# Recognition of a microsporidian high mobility group protein by a minibinder

The target is a high mobility group protein from Microsporidia, one of a family known for binding DNA.

Target sequence: MSKKAHSNKPKRVASAYIRFTSEERKKEEERGAEKKSVAEWASEYSKKWASLPPEEKKRYIDEYKRDMIEYKKAMEEYKDTEEYKEMRLKKSNEKKAAENREKRPKKMRNVSPYNIFVSEMYKKKKSEGGFDFKEVASLASEQWKSMSEQSKEEYQRKADEKNRSRRGNENVVA

Starting sequence of the 66-residue helical minibinder: SDLLEEIKNFSKDDLAVLKAMLKGVAWEKEEGMEVSEEPTEKTIRQYVPDKSARVIMRVIRILLAQ

In silico complex, binder last:
């Protein structure tokens, strides 16, 4: 008989994708497979999942759904426990204490060339419709690393101009 | 912000893991699955340094909070 949720917080459930990647890693370890770089591994498993037939994905998805149903049930029982109520009160008190401490002065920081680039990319993608900031962050890092030094200098000039107009910061160079 | 500055210095491996995890997690979120942070972070830490894993998880948290 399953334990009733009581003094312990229920364990979180791994997603179908995470279960898949973990299983694939175990298979490679058991084979003693030749090492792959981290980048090769990440790309391969992402592609394998994307192309996995729906019936094969179904095993991982069904297990996830079953475990999630059990997790939600246990979590509802846990929310009625004194442990949960004490945890929420503690978090509320910590928030109030943090708000009551003397605030460190948080002055406006100089803008980096990378921040200019990311901001412009986000505005451009947003004007093209429905773009997610998180995807922009990943794409921007990729493009920035591949960007020529000449192109980076353009963003440096924009950053310098913006920092100057804010009575800026002569000590910020890239 | 500080998050974007840390991503600027990601290695090729760090970026590959970030990209792969974002695709998988985004797919699961669109399919209506709730993606748990702890098992996800455990998996990521197997492949990248702790500093990179923390940054990747911060990006994932933003995705999941939408």
């Amino acid at each position: 008989m399953s334990k009733k949720a009581h003094s312990n917080k229920p364990k979180r459930v791994a997603s179908a994708y995470i279960r898949f990647t973990s299983e694939e890693r175990k298979k490679e370890e058991e084979r003693g497979a030749e090492k792959k770089s981290v980048a090769e591994w990440a790309s391969e498993y992402s592609k394998k999942w994307a192309s996995l037939p729906p019936e094969e994905k179904k095993r991982y998805i069904d297990e996830y759904k079953r475990d999630m149903i059990e997790y939600k049930k246990a979590m509802e029982e846990y929310k009625d426990t004194e442990e949960y109520k004490e945890m929420r009160l503690k978090k509320s008190n910590e928030k109030k204490a943090a708000e009551n401490r003397e605030k460190r002065p948080k002055k406006m920081r100089n803008v980096s060339p990378y921040n200019i680039f990311v901001s412009e990319m986000y505005k451009k993608k947003k004007s093209e419709g429905g773009f997610d900031f998180k995807e922009v962050a990943s794409l921007a890092s990729e493009q920035w690393k591949s960007m020529s030094e000449q192109s980076k200098e353009e963003y440096q000039r924009k950053a310098d101009e913006k920092n100057r107009s804010r009575r800026g910061n002569e000590n910020v160079v890239a | 912000s500080d998050l974007l500055e840390e991503i600027k210095n990601f290695s090729k491996d760090d970026l590959a893991v970030l990209k792969a995890m974002l695709k998988g997690v985004a797919w699961e979120k669109e399919e209506g699955m709730e993606v748990s942070e702890e098992p996800t972070e455990k998996t990521i830490r197997q492949y990248v340094p702790d500093k990179s894993a923390r940054v990747i998880m911060r990006v994932i948290r933003i995705l999941l909070a939408q």

The site comprises the target's loop from Arg12 to Ser15, the helix that begins at Ala16, and helical surfaces around Trp41, Trp49 and Tyr64. All structures and binding changes here are computational predictions, not observations. Each variant is made from and compared with the reference, the best design so far.

## The second helix and its surroundings

The first swap, Phe10Arg, replaces a binder loop residue that has no stable contact with the target. Predicted affinity goes down. The variant cannot be placed reliably on the target, so its contacts are unknown, but the ring may support the binder's own fold.

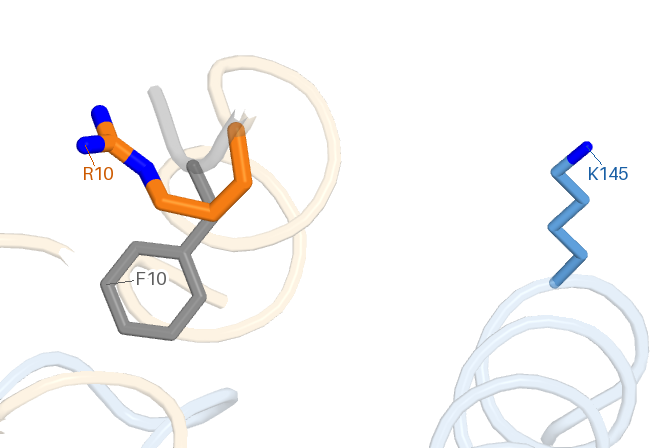
Phe10Arg near target Lys145, with the old side chain in gray, the new one in orange and the target in blue. Each close-up shows one of several predicted models, with close polar atoms joined by dashes; a bond that most other predictions lack is treated as absent in the text.

Glu28Val alters a second-helix residue that hydrogen-bonds to target Ser15 and the backbone of Ala16 and Tyr17, and also rests against Tyr17. With this swap, the binder is predicted to hold the target far less firmly. No dependable arrangement emerges. A carboxylate suits the exposed backbone NH groups at the start of a helix, and valine probably leaves them without a partner.

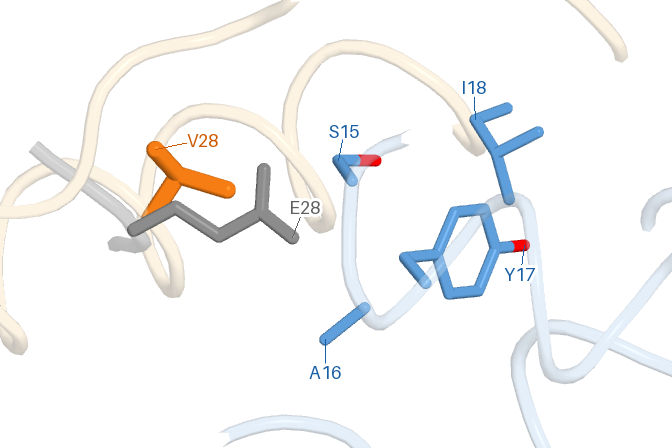
Glu28Val beside target Ser15, Ala16, Tyr17 and Ile18.

Ala20Val enlarges a residue that lies against target Ala42 and hydrogen-bonds through its backbone to target Tyr17. In the model, it appears to compromise binding. The resulting geometry is uncertain, but a branched side chain may crowd this close approach between helices.

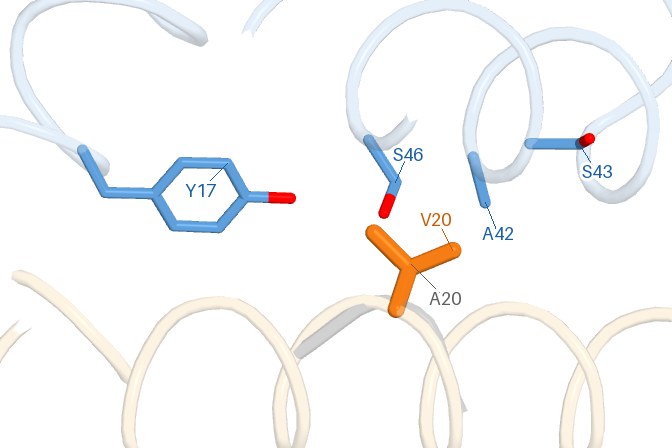
Ala20Val overlaid on the reference pose, with target Tyr17, Ala42 and Ser46.

Glu28Asp shortens the acid that meets target Ser15 through Tyr17, while Ile62Leu changes a fourth-helix residue outside the interface. The computed verdict is strongly destabilizing for binding. Aspartate keeps the charge with less reach, but without a trustworthy complex neither swap can be singled out.

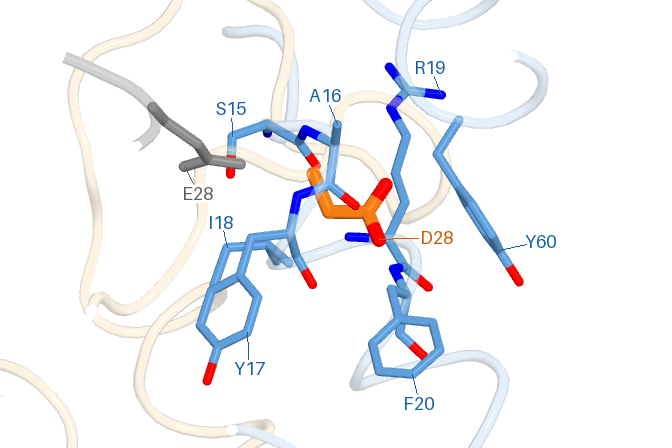
Glu28Asp overlaid on the reference pose, with target Ser15 through Phe20 and Tyr60.

The next variant combines Glu28His at that same site, Leu18Asn at a noncontacting position, and Ser36Val, where serine touches target Arg12 and hydrogen-bonds to the Val13 backbone. Predicted affinity falls sharply. The binding mode is unresolved, and although loss of the carboxylate is a plausible cause, the other swaps may contribute.

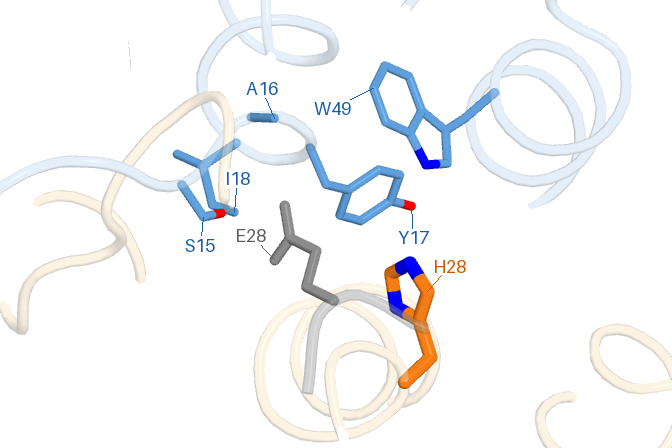
Glu28His overlaid on the reference pose, with target Ser15 through Ile18 and Trp49.

## The central helices and their connecting loop

Tyr47Phe removes the hydroxyl from a third-helix residue that hydrogen-bonds to target Arg25 and Trp41 and lies against both and Val38. It comes with Asn9Tyr and Leu63Met, at positions with no lasting target contact. The binder is expected to hold the target much less firmly. Its placement is unclear, and the lost hydrogen bonds are only one possible cause.

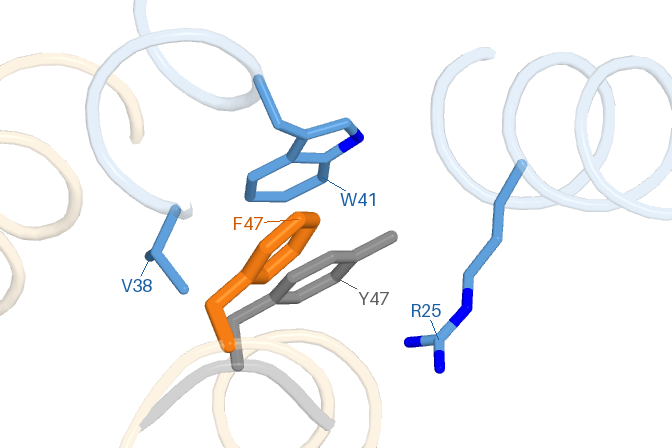
Tyr47Phe overlaid on the reference pose, with target Arg25, Val38 and Trp41.

Asn9Tyr returns alongside Glu34Trp and Gln46Trp. Binder Glu34 forms a salt bridge with target Lys72 and a backbone hydrogen bond to Tyr64, while binder Gln46 only grazes target Arg25. By prediction, the combination severely compromises binding. No clear complex forms in the model, perhaps because an ion pair is lost and bulky rings are added.

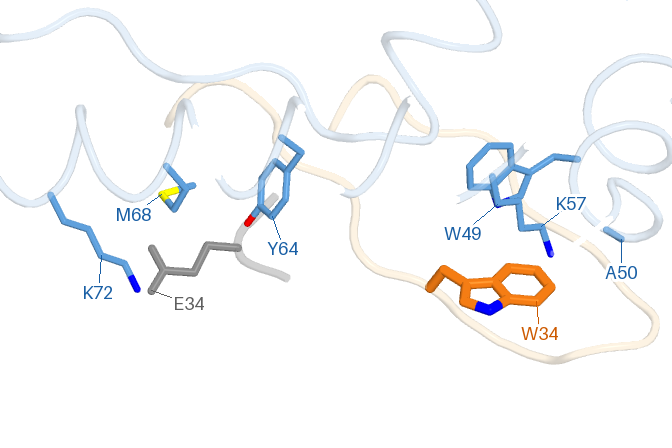
Glu34Trp overlaid on the reference pose, with target Tyr64, Met68 and Lys72.

Leu4Met changes a first-helix contact with target Tyr114, and Ala20Arg changes the alanine facing target Ala42. The pair is computed to be strongly destabilizing for binding. New contacts cannot be assigned, though crowding at position 20 would fit both arginine and the earlier valine.

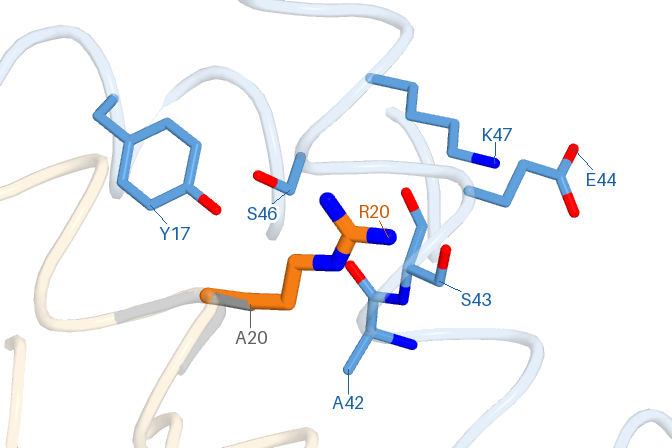
Ala20Arg overlaid on the reference pose, with target Tyr17, Ala42, Ser46 and Lys47.

Glu28Arg reverses the charge facing target Ser15 through Tyr17, together with Glu37Asn, which is off the interface, and Gln46Met, at the fringe of target Arg25. Predicted affinity drops steeply. The pose is uncertain, but a cation is probably a poor partner for those backbone NH groups.

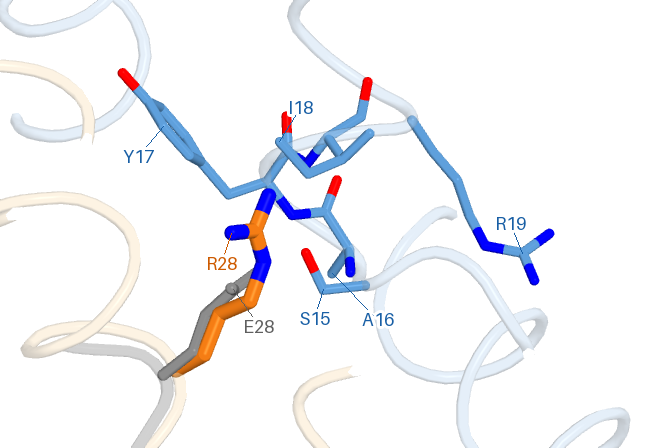
Glu28Arg overlaid on the reference pose, with target Ser15 through Arg19.

Met33Phe replaces the loop methionine that nestles against target Ile61 and Tyr64. With it, the modelled binder holds the target far less firmly. It finds no reliable position, which suggests that this patch accommodates a flexible chain better than a rigid ring.

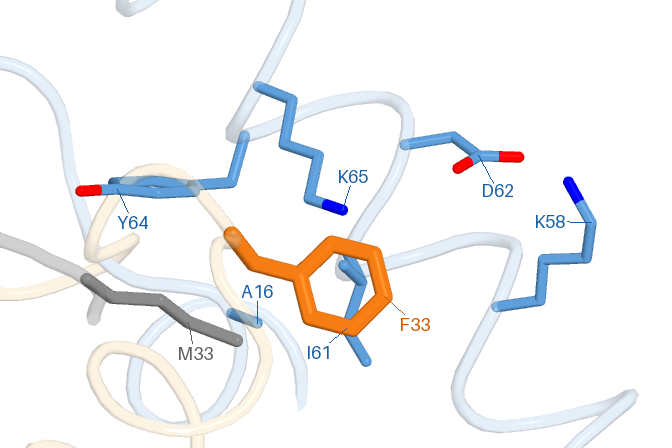
Met33Phe overlaid on the reference pose, with target Ala16, Ile61 and Tyr64.

## The surfaces around target Tyr17 and Ala39

Asp2Ser changes a residue with no regular target partner, and Met21Phe changes one that leans on target Tyr17. In the model, the pair appears to boost binding, and it replaces the starting design as the reference. Binder Phe21 touches both Tyr17 and Ile18 of the target, while Ser2 stays out of contact. Broader hydrophobic packing is the likely reason, although neither swap is tested alone.

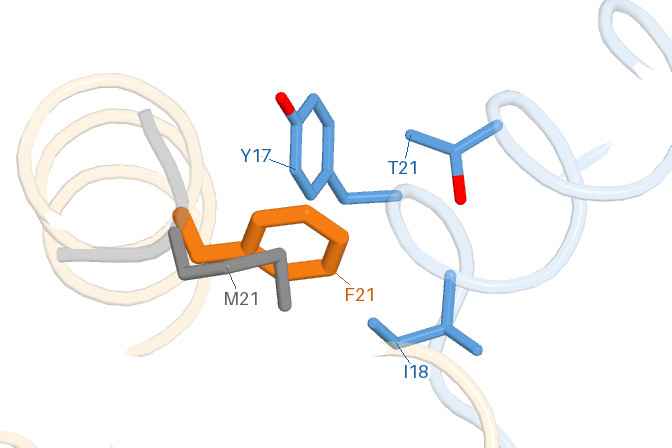
Met21Phe beside target Tyr17, Ile18 and Thr21.

Glu28Asp, facing target Ser15 through Tyr17, is now paired with Pro39Val, where the third-helix proline sits against target Arg12 and Ala14. The predicted verdict is strongly destabilizing for binding. With no credible pose, a shortened acid and an altered helix backbone both remain possible explanations.

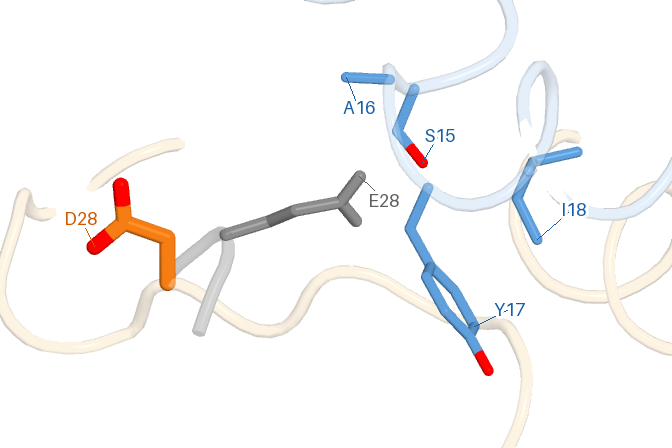
Glu28Asp overlaid on the reference pose, with target Ser15 through Ile18.

Ala16Phe puts a ring where the binder's methyl group meets target Ala39. Predicted affinity goes down greatly. The new contacts are undetermined, but there is probably too little room for phenylalanine.

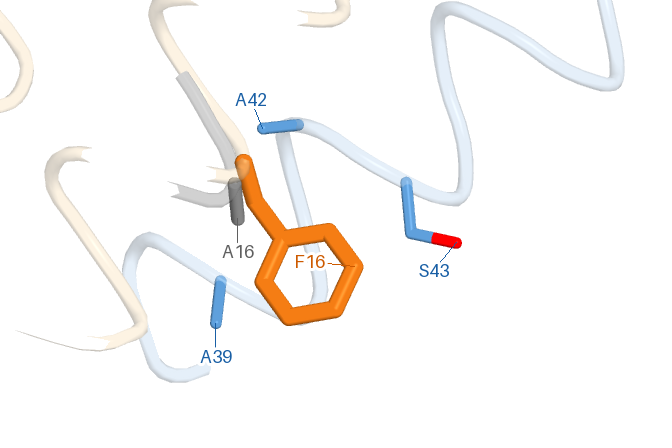
Binder Ala16Phe overlaid on the reference pose, with target Ala39, Ala42 and Ser43.

Glu5Asp, Lys12Tyr and Gln46Trp alter the periphery: binder Glu5 has no persistent contact, Lys12 brushes target Ala39, and Gln46 brushes target Arg25. The binder is predicted to hold the target much less firmly. Its orientation is unresolved, and such light original contacts do not explain the loss.

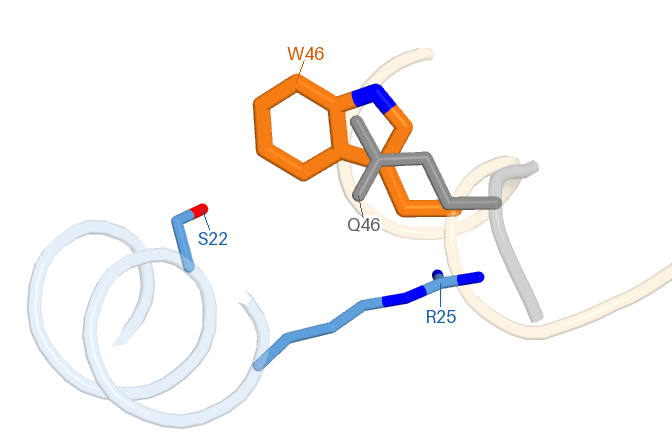
Gln46Trp overlaid on the reference pose, with target Ser22 and Arg25.

Asp13Glu, Trp27Tyr and Met33Glu come together. Binder Asp13 touches target Val38 and hydrogen-bonds to the Ala39 backbone, Trp27 lies against target Trp49, Lys57 and Ile61, and Met33 meets target Ile61 and Tyr64. In the computation, the set appears to compromise binding badly. No reliable structure results, though a smaller ring and a new charge could both weaken the hydrophobic packing around target Ile61.

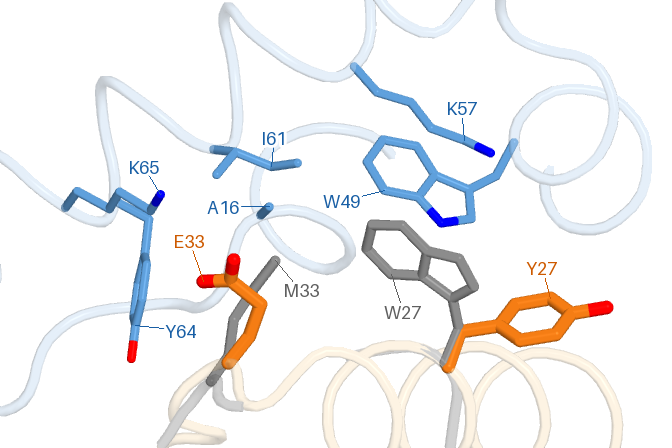
Trp27Tyr and Met33Glu overlaid on the reference pose, with target Trp49, Lys57, Ile61 and Tyr64.

## The site around target Ser15 and the binder's outer helices

Lys8Arg, at a first-helix position with no stable target contact, joins Glu28Asp and Pro39Val, whose original residues meet target Ser15 through Tyr17 and target Arg12 and Ala14, respectively. The computed verdict is strongly stabilizing for binding, and this variant becomes the reference.

Binder Asp28 keeps the glutamate's hydrogen bonds and fits against target Ser15, Ala16 and Tyr17, while Val39 keeps the proline's partners. Binder Val17 gains contact with target Val38, and Phe21 with target Thr21. Binder Asp13 shifts from target Val38 to Ala39 and loses its hydrogen bond, and binder Ala16 leaves Ala39.

Only Lys8Arg separates this variant from the unfavorable Glu28Asp and Pro39Val pair, so it makes the difference in this background. Yet Arg8 has no lasting contact with the target, and the contacts do not explain the reversal.

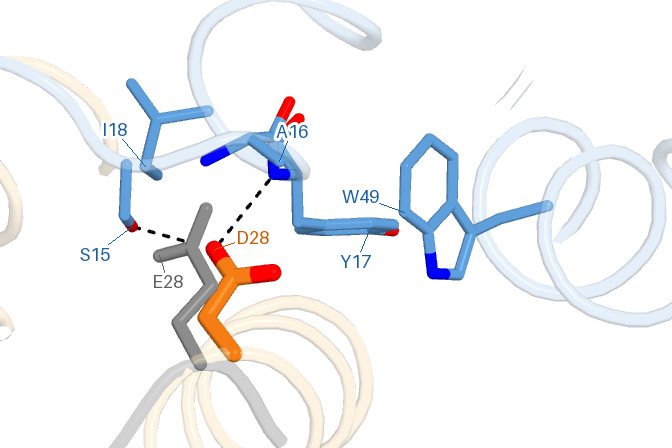
Glu28Asp beside target Ser15 through Ile18 and Trp49.

Val59Ala trims a fourth-helix residue that lies away from the target. Predicted affinity goes up, and the swap is kept. Ala59 is likewise out of contact, but binder Asp13 and Ala16 regain their earlier interactions, while the new contacts of Val17 and Phe21 disappear. A small adjustment within the binder's fold may be responsible.

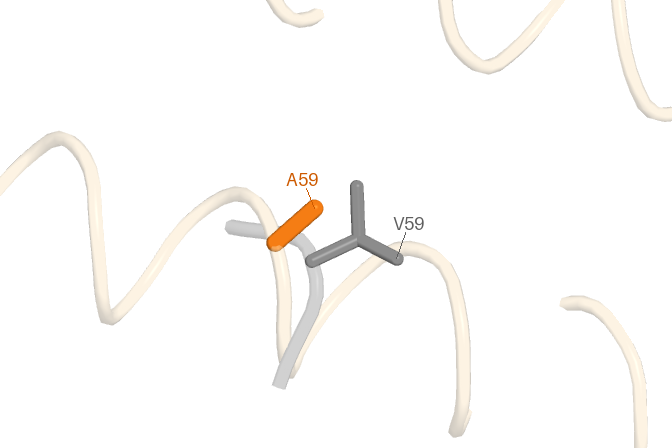
Val59Ala with the previous binder overlaid on the new pose and no target residue near enough to draw.

## What the target wants from a binder

The best design carries Asp2Ser, Lys8Arg, Met21Phe, Glu28Asp, Pro39Val and Val59Ala. It is predicted to bind far better than the starting design, with a confidently modelled interface.

Final sequence: SSLLEEIRNFSKDDLAVLKAFLKGVAWDKEEGMEVSEEVTEKTIRQYVPDKSARVIMRAIRILLAQ

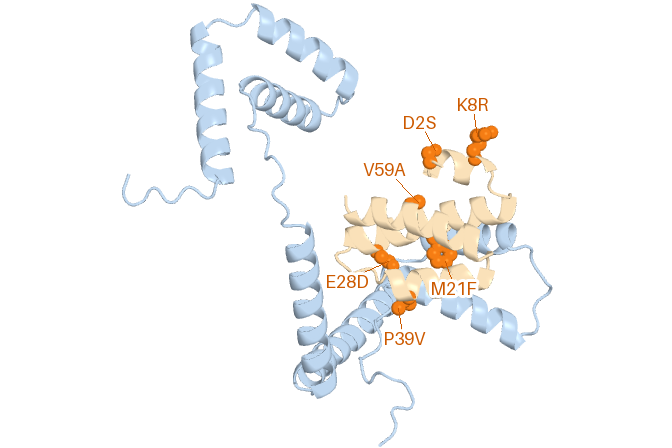
The final complex, with the target in pale blue, the binder in pale orange and side chains changed from the start as orange spheres.

The predictions favor a carboxylate at binder position 28, facing target Ser15 and the backbone of Ala16 and Tyr17. Glutamate serves, whereas aspartate is favored only in the company of Arg8 and Val39. Around it they favor hydrophobic packing: Phe21 on target Ile18, Trp27 on target Trp49, Lys57 and Ile61, a flexible Met33 on target Ile61 and Tyr64, and Tyr47 on target Arg25, Val38 and Trp41.

Binder positions 16 and 20 are best kept small, opposite target Ala39 and Ala42. Further support comes from binder Asp13 at the target's Ala39 backbone, Val39 at target Arg12 and Ala14, and Thr40 and Thr43 at target Ile18.

The predictions disfavor bulk at those two alanines, phenylalanine at 33 and loss of the acid at 28. Variants with large aromatics added at the rim also fare poorly, though always with other swaps present. Positions without target contacts, such as 8, 10 and 59, can still shift predicted binding, so a swap is best judged within the whole sequence that carries it.